User: The target is a 4-carboxymuconolactone decarboxylase from Pseudomonadota: MSDKVNPVDQAIADALRVYDVVPQFSRLRQDVLMGDVWQQPELSPRVRSMVTCTVLAVLGKIEDLGAHLRKAEENGVTVEELRGMIVQIAFYAGWPTGLGFARAALPFLEKDAAQN

The starting binder is a nanobody: QVQLQESGGGLVQPGGSLRLSCAASGSISSILSMGWYRQAPGKQRELVAAIYSDGRTDYADSVKGRFTISRDNAKNTVYLQMNSLKPEDTAVYYCTADDIKRFEIYWGQGTQVTVSS

Backbone model:
């Protein structure tokens, strides 16, 4: 009966409502974030995803981190690179932060381990 | 995931008009906007027009007053009416959809628009 069991889907619905009522935010997302920042050649999309995932992990933005880990995989970040990022983050941003990143990355890490 | 099917490109004389269509199928519940980008040979792609889920529109300065984006919600189809076409409008036009759940812009196959006499 209830269709609101998934917190991720609720967060997306809320985000769409925000973009509706804050038009400048939606315009800047499209024109600048998506259309400019992510299009610049200095960093490949793969590297941009690694940076973005690291920042989100350090700031504790776990819902956004999950989406960006999926994007990172699509952009070519490997599971081996994710393992390296976990350790690097733990030593520069603290062990709990590295563990938080690792927990968000479990679906990708465990999928690879099951295939081996 | 969203699939995009484009149509309507072609060859037209300066001052002429074309109408591009883009039909979306699949799940659109997380789509913030649909729109059109274009890329001319040797240039970076650029946003041409967008229509947001609430009906707001946005246009590149170079096409304001000449191009109009619209949406048929019953058909999940977005249209780009291009009037007063100039040789500078020659490009491949791509339909796009911005999926905020996947942090992804989906791209159509592209349709060639050529403006020449």
């Amino acid at each position: 009966m209830s269709d609101k069991v998934n917190p991720v889907d609720q967060a997306i619905a809320d985000a769409l409502r925000v973009y509706d009522v804050v038009p400048q935010f939606s315009r800047l997302r499209q024109d600048v974030l998506m259309g400019d920042v992510w299009q610049q050649p200095e960093l490949s999309p793969r590297v941009r995803s690694m940076v973005t995932c690291t920042v989100l992990a350090v700031l504790g933005k776990i819902e956004d981190l999950g989406a960006h880990l999926r994007k990172a995989e699509e952009n070519g970040v490997t599971v081996e690179e994710l393992r390296g990022m976990i350790v690097q983050i733990a030593f520069y941003a603290g062990w709990p932060t590295g563990l938080g990143f690792a927990r968000a990355a479990l679906p990708f890490l465990e999928k690879d381990a099951a295939q081996n | 995931q969203v699939q995009l099917q484009e149509s309507g490109g072609g060859l037209v004389q300066p001052g002429g008009s074309l109408r591009l269509s883009c039909a979306a199928s699949g799940s659109i519940s997380s789509i913030l906007s649909m729109g059109w980008y274009r890329q001319a040979p040797g240039k970076q792609r650029e946003l041409v027009a967008a229509i947001y889920s609430d009906g707001r529109t946005d246009y590149a300065d170079s096409v304001k007053g000449r191009f109009t984006i619209s949406r048929d919600n019953a058909k999940n189809t977005v249209y780009l009416q291009m009037n007063s076409l100039k040789p500078e409008d020659t490009a491949v036009y791509y339909c796009t959809a911005d999926d905020i759940k996947r942090f992804e812009i989906y791209w159509g196959q592209g349709t060639q628009v050529t403006v020449s006499s």

Where do they meet?

Reply: On a helical surface of the target. The nanobody's CDR2 lies near target Asp20, Ser26 and Gln30, while CDR3 covers hydrophobic residues such as Ile12, Leu16, Met34 and Trp38 and pairs with charges around them. Numbering is sequential along each chain, not by an antibody scheme. All structures and binding effects here are computed, not measured.

User: What happens in a trial with methionine in place of the binder's Ile100 and aspartate in place of its Glu104?

Reply: The pair is predicted to weaken binding. Ile100 nestles among target Ile12, Ala15, Leu16, Tyr19 and Arg29, and Glu104 forms a salt bridge with target Lys71. Shorter aspartate may struggle to reach that lysine, but the variant's placement is too uncertain to tell.

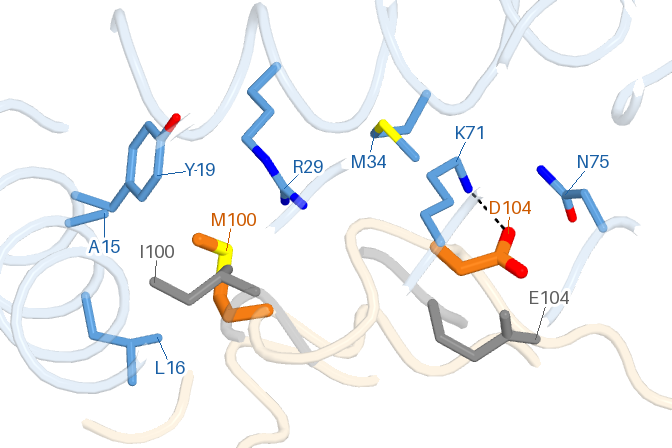
The swaps to Met100 and Asp104 near target Leu16, Tyr19 and Lys71, with old side chains gray, new ones orange and target residues blue. Throughout, dashed lines are the polar contacts of just the one model drawn; the discussion ignores those that don't recur across predictions.

User: And asparagine in place of Asp98, with leucine in place of Glu104?

Reply: This is expected to be a weaker binder. No reliable pose emerges, but both swaps remove a negative charge, so losing the salt bridges to target Arg29 and Lys71 is a plausible cause.

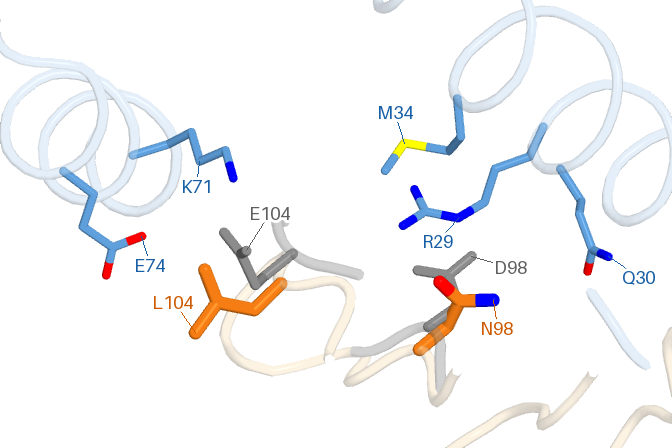
Asn98 and Leu104, overlaid on the earlier pose, near target Arg29 and Lys71.

User: What about isoleucine in place of Ser30 and serine in place of Tyr52?

Reply: By the score, that is inferior to the start. Binder Ser30 only grazes the target, whereas Tyr52 rests on target Ser26 and hydrogen-bonds to Gln30. Serine may be too short for that role, though the new contacts are uncertain.

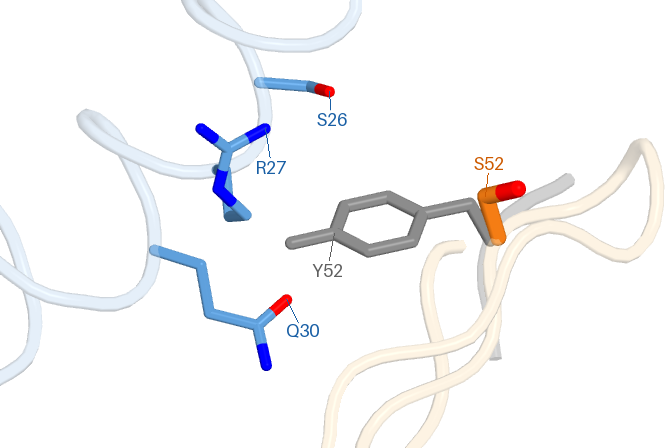
Ser52, overlaid on the earlier pose, near target Ser26, Arg27 and Gln30.

User: Suppose CDR2 takes leucine in place of Tyr52 and asparagine in place of Arg56?

Reply: It is predicted to bind more weakly, with no dependable pose. Leucine cannot make the tyrosine's hydrogen bond, and asparagine may fall short of target Ser26 and the Tyr19 backbone, both of which Arg56 hydrogen-bonds to.

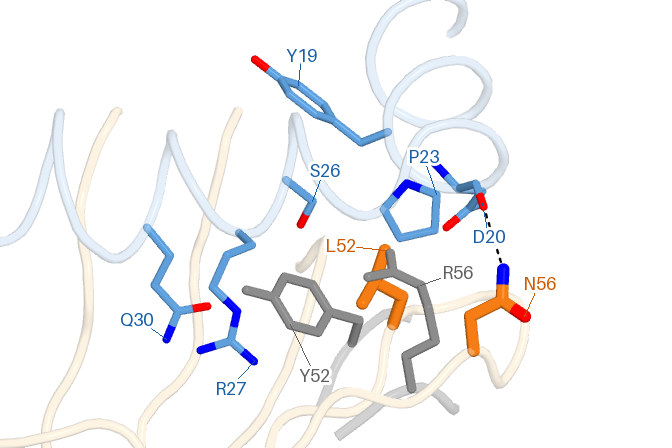
Leu52 and Asn56 near target Tyr19, Ser26 and Gln30.

User: How about arginine in place of both Ser53 and Lys101?

Reply: This is expected to be a much stronger binder, and it becomes the incumbent, the best design so far. Ser53 offers target Asp20 a hydrogen bond; Arg53 makes a salt bridge there, lies against target Leu16 and hydrogen-bonds to its backbone. Arg101 keeps the lysine's contacts with target Asp9 and Ile12. Position 53 thus looks the likelier source, although the swaps are not separated.

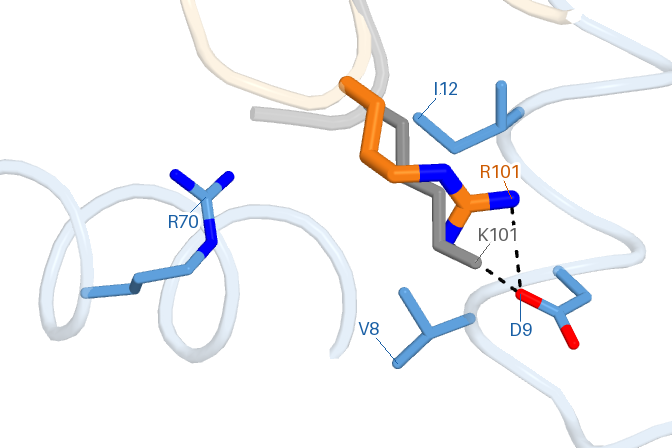
The swap to Arg101 near target Asp9 and Ile12.

User: With those arginines kept, what do glutamine in place of Arg102 and tyrosine in place of Glu104 do?

Reply: They are computed to be strongly unfavorable. The incumbent pairs Arg102 with target Glu74 and Glu104 with target Lys71. Neutral side chains cannot form these salt bridges, which may matter, though the variant has no trustworthy pose.

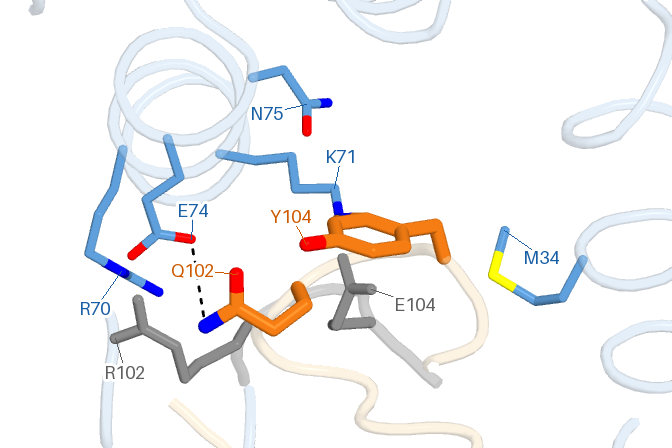
Gln102 and Tyr104 near target Arg70, Lys71 and Glu74.

User: And isoleucine in place of Leu32, plus asparagine in place of Asp99?

Reply: Predicted binding is far weaker. Leu32 sits against target Leu16 and Tyr19, while Asp99 just brushes target Arg29. With the variant's position unresolved, the contacts do not explain so large an effect from such modest swaps.

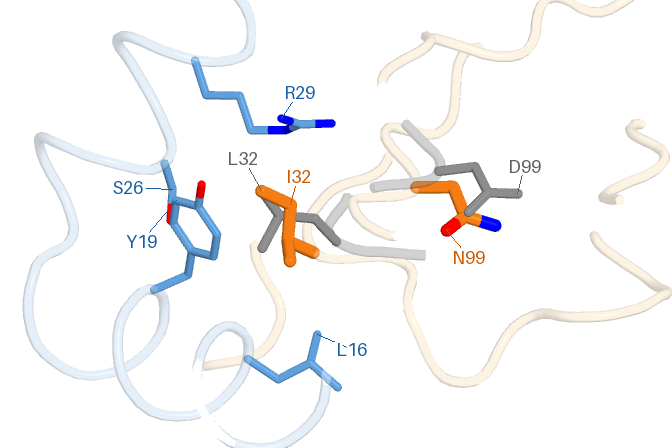
Ile32 and Asn99 near target Leu16, Tyr19 and Arg29.

User: What does glycine in place of Ser33 do alone?

Reply: It is predicted to strengthen binding, so Gly33 joins the incumbent. The serine's hydrogen bond to target Gln30 disappears, but the backbone of the binder's Met34 makes one instead, and binder Leu47 meets target Asp31. Removing the side chain seems to let the nanobody settle differently, despite giving up some contact with target Leu16 and Ser26.

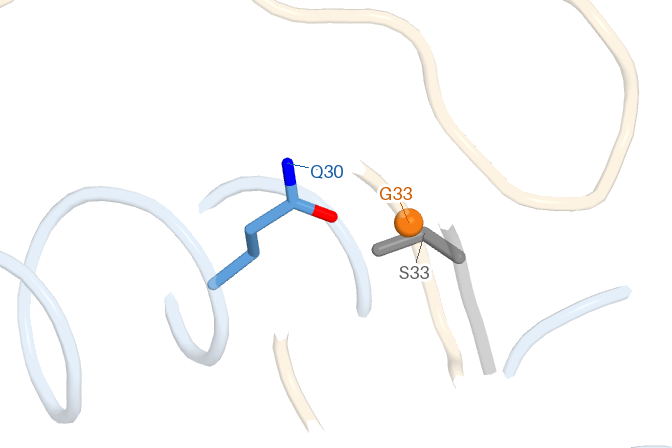
The swap to Gly33 beside target Gln30.

User: What about histidine in place of Tyr52 and asparagine in place of Arg101?

Reply: That trial is far inferior by the score. His52 retains the tyrosine's contacts with target Arg27, Gln30 and Asp31 and adds a hydrogen bond to Gln30. Asn101 still touches target Ile12 but loses the salt bridge to Asp9, making the missing charge the likelier cause.

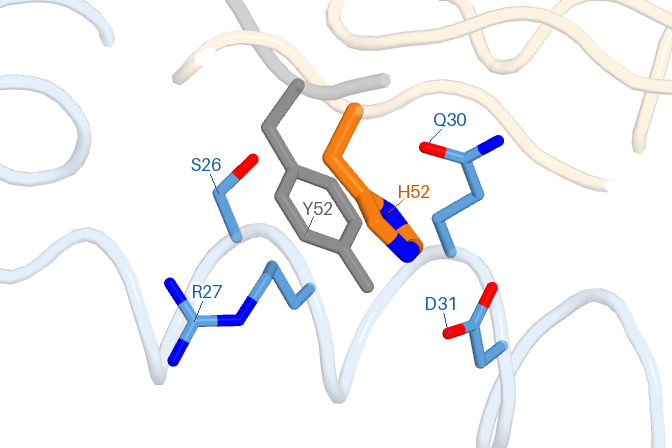
His52 near target Arg27, Gln30 and Asp31.

User: And arginine in place of Tyr52, with glutamate in place of Asp54?

Reply: The design is predicted to bind more tightly, and both swaps carry forward. Arg52 turns the tyrosine's hydrogen bond with target Asp31 into a salt bridge and also hydrogen-bonds to target Gln30. Longer Glu54 gains contact with target Asp20, though their charges are alike. The new salt bridge is the more natural explanation, but neither swap is isolated.

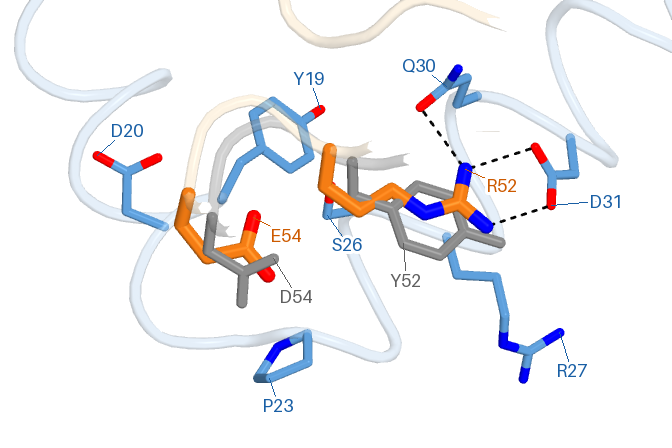
Arg52 and Glu54 near target Asp20, Gln30 and Asp31.

User: How do lysine in place of Arg53 and tyrosine in place of Arg56 fare?

Reply: They are predicted to weaken binding sharply. Arg53 engages target Leu16 and Asp20, and Arg56 leans on target Pro23. Lysine keeps the charge but lacks arginine's broad hydrogen-bonding tip; without a credible pose, either swap could be responsible.

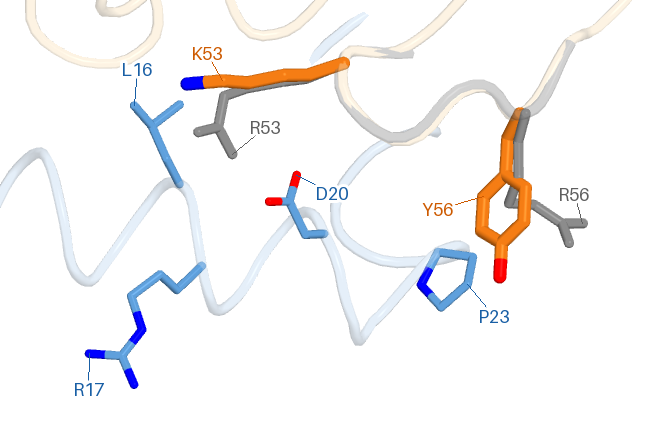
Lys53 and Tyr56, overlaid on the earlier pose, near target Leu16, Asp20 and Pro23.

User: What about glycine in place of Ala50 and tryptophan in place of Phe103?

Reply: Together they are computed to be highly unfavorable. Ala50 hardly reaches the target, while Phe103 occupies a patch formed by target Arg29, Leu33, Met34, Trp38 and His68. The variant cannot be placed reliably, so the contacts leave the cause open.

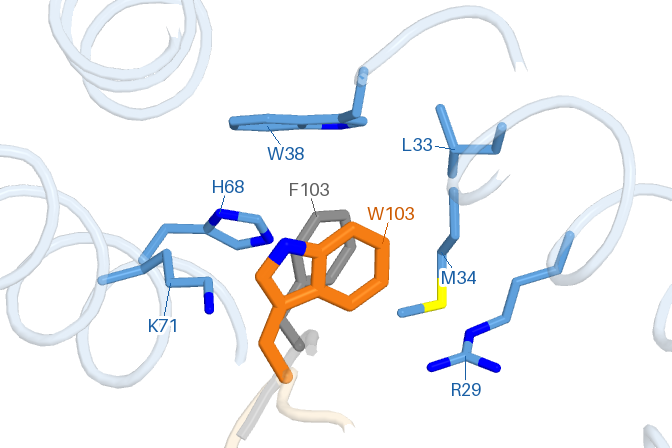
Trp103 near target Leu33, Met34, Trp38 and His68.

User: Suppose tyrosine returns in place of Arg52, and lysine in place of Arg101?

Reply: The result is expected to be a weaker binder. Lys101 preserves the contacts with target Asp9 and Ile12, but Tyr52 offers target Asp31 only a hydrogen bond instead of a salt bridge. That again suggests arginine suits position 52.

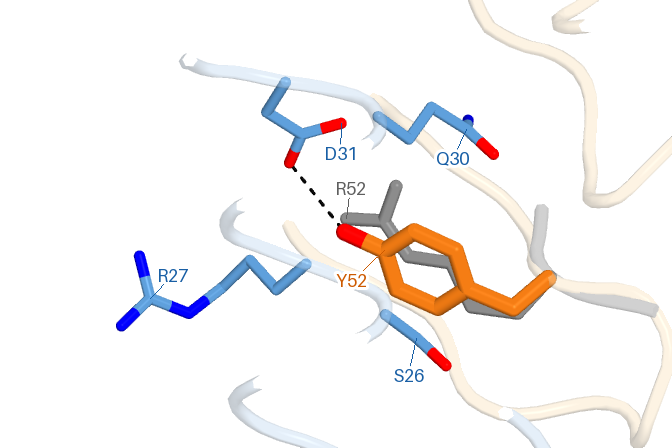
Tyr52 near target Ser26, Arg27, Gln30 and Asp31.

User: And glutamine in place of Arg52, with leucine in place of Phe103?

Reply: By the score, it is greatly inferior. Gln52 hydrogen-bonds to target Ser26 and loses target Gln30 and Asp31. Leu103 touches target Ala67, His68 and Lys71 but leaves Arg29, Leu33, Met34 and Trp38. Both the lost charge pair and the vacated hydrophobic patch could contribute.

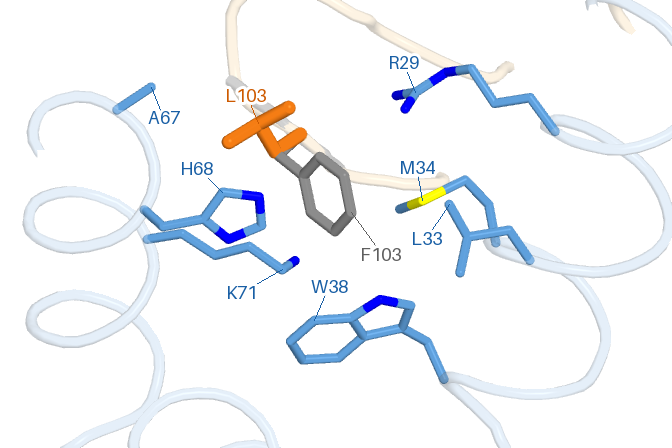
Leu103 near target Met34, Trp38, Ala67 and His68.

User: What about tryptophan in place of Phe103 and tyrosine in place of Ile105?

Reply: This pair is computed to be favorable and enters the incumbent. Trp103 keeps the phenylalanine's contacts and adds packing against target Lys71. Where Ile105 touches only target Met34, Tyr105 also spreads over Gln30, Gly35 and Gln39, and binder Trp107 gains a hydrogen bond to that Gln39. Broader aromatic coverage probably helps. Since Trp103 fares poorly alongside Gly50, its partner swap evidently matters.

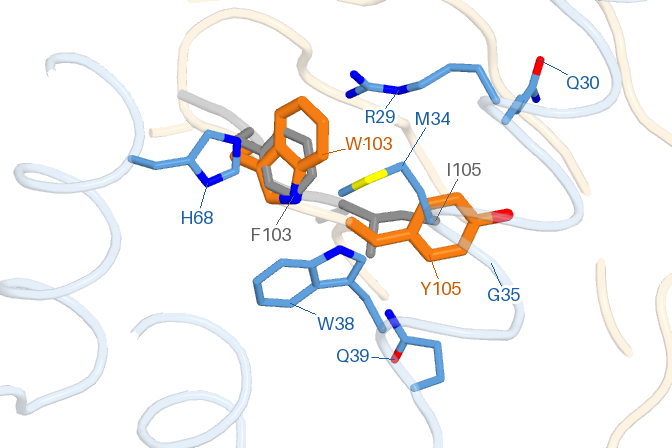
Trp103 and Tyr105 near target Met34, Trp38 and Gln39.

User: How about asparagine in place of Gly33 and glutamine in place of Arg53?

Reply: The variant is predicted to bind much more weakly. Gln53 stays against target Leu16 but loses the salt bridge to Asp20. Asn33 hydrogen-bonds to target Ser26 and Gln30, yet the bond from the binder's Met34 backbone to Gln30 vanishes. New side-chain bonds apparently do not repay those losses.

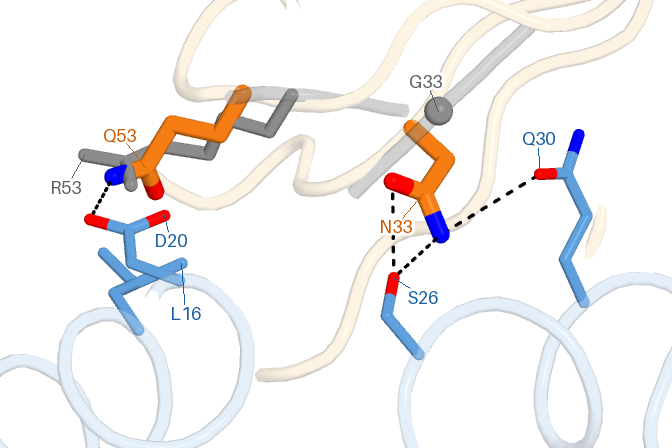
Asn33 and Gln53 near target Leu16, Asp20, Ser26 and Gln30.

User: And lysine in place of Arg52, plus phenylalanine in place of Ile100?

Reply: A far weaker binder is expected, and its pose is uncertain. Lysine may not engage target Gln30 and Asp31 together as arginine does, and a rigid ring may crowd the space by target Ile12, Ala15 and Leu16.

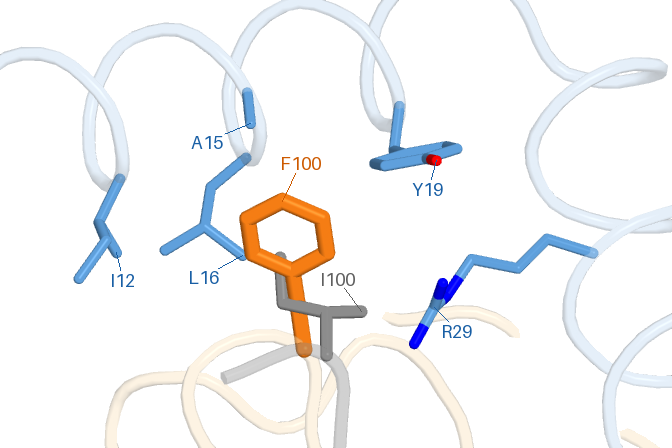
Phe100 near target Ile12, Ala15 and Leu16.

User: What does arginine in place of the binder's Ser29 do?

Reply: Predicted binding is essentially unchanged, and the incumbent keeps serine. Either side chain merely skims target Leu16, so the added charge appears to find no partner.

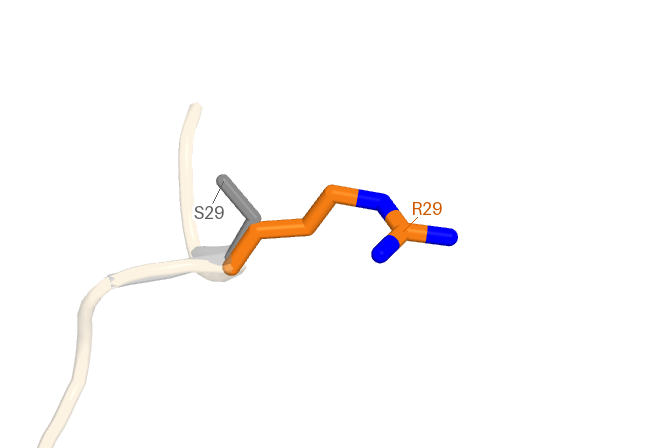
The swap to Arg29 in the binder, with no target residue close enough to draw.

User: And asparagine in place of Arg53, with aspartate in place of Glu54?

Reply: These swaps are predicted to weaken binding greatly. Asn53 loses the salt bridge to target Asp20 and scarcely reaches Leu16. Asp54 stops packing on Asp20 but remains near its like charge, and binder Arg52 lets go of target Gln30. Repulsion probably weighs more without the neighboring arginine.

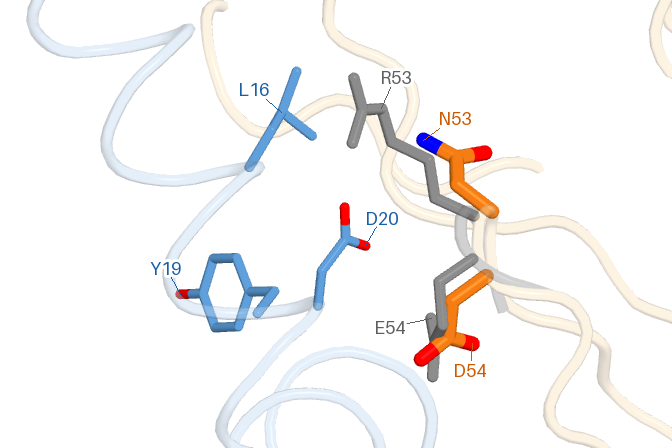
Asn53 and Asp54 near target Leu16, Tyr19 and Asp20.

User: Which design comes out best, and what does this target want?

Reply: The best carries Gly33, Arg52, Arg53, Glu54, Arg101, Trp103 and Tyr105. It has a confidently modelled interface and is predicted to bind far more tightly than the start: QVQLQESGGGLVQPGGSLRLSCAASGSISSILGMGWYRQAPGKQRELVAAIRREGRTDYADSVKGRFTISRDNAKNTVYLQMNSLKPEDTAVYYCTADDIRRWEYYWGQGTQVTVSS

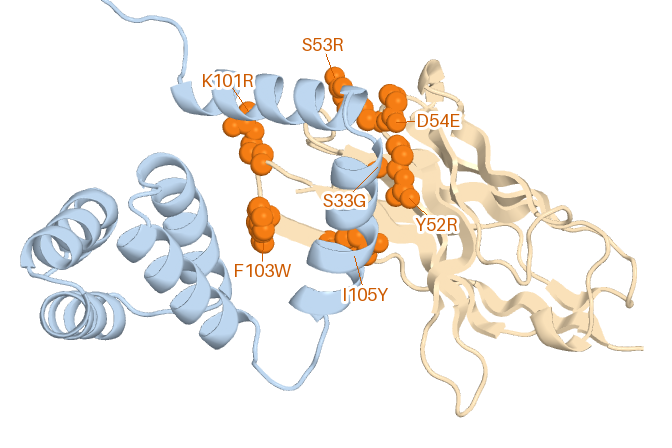
The final complex, with the target pale blue, the binder pale orange and side chains that differ from the start as orange spheres.

The predictions favor long, positive side chains facing the target's aspartates: Arg52 for Asp31, Arg53 for Asp20 and Arg101 for Asp9. They also favor keeping binder Asp98 and Glu104 opposite target Arg29 and Lys71. Between these charges, binder Ile100 suits the patch at target Ile12 and Leu16, and large aromatics at 103 and 105 cover the region around target Met34. Glycine at binder position 33 appears to let the neighboring backbone reach target Gln30.

The predictions argue against neutralizing those salt bridges, shrinking the ring at 103 or restoring a side chain at 33. Most swaps come in pairs, so these preferences are largely inferred; the one for Gly33 over serine rests on a swap made alone.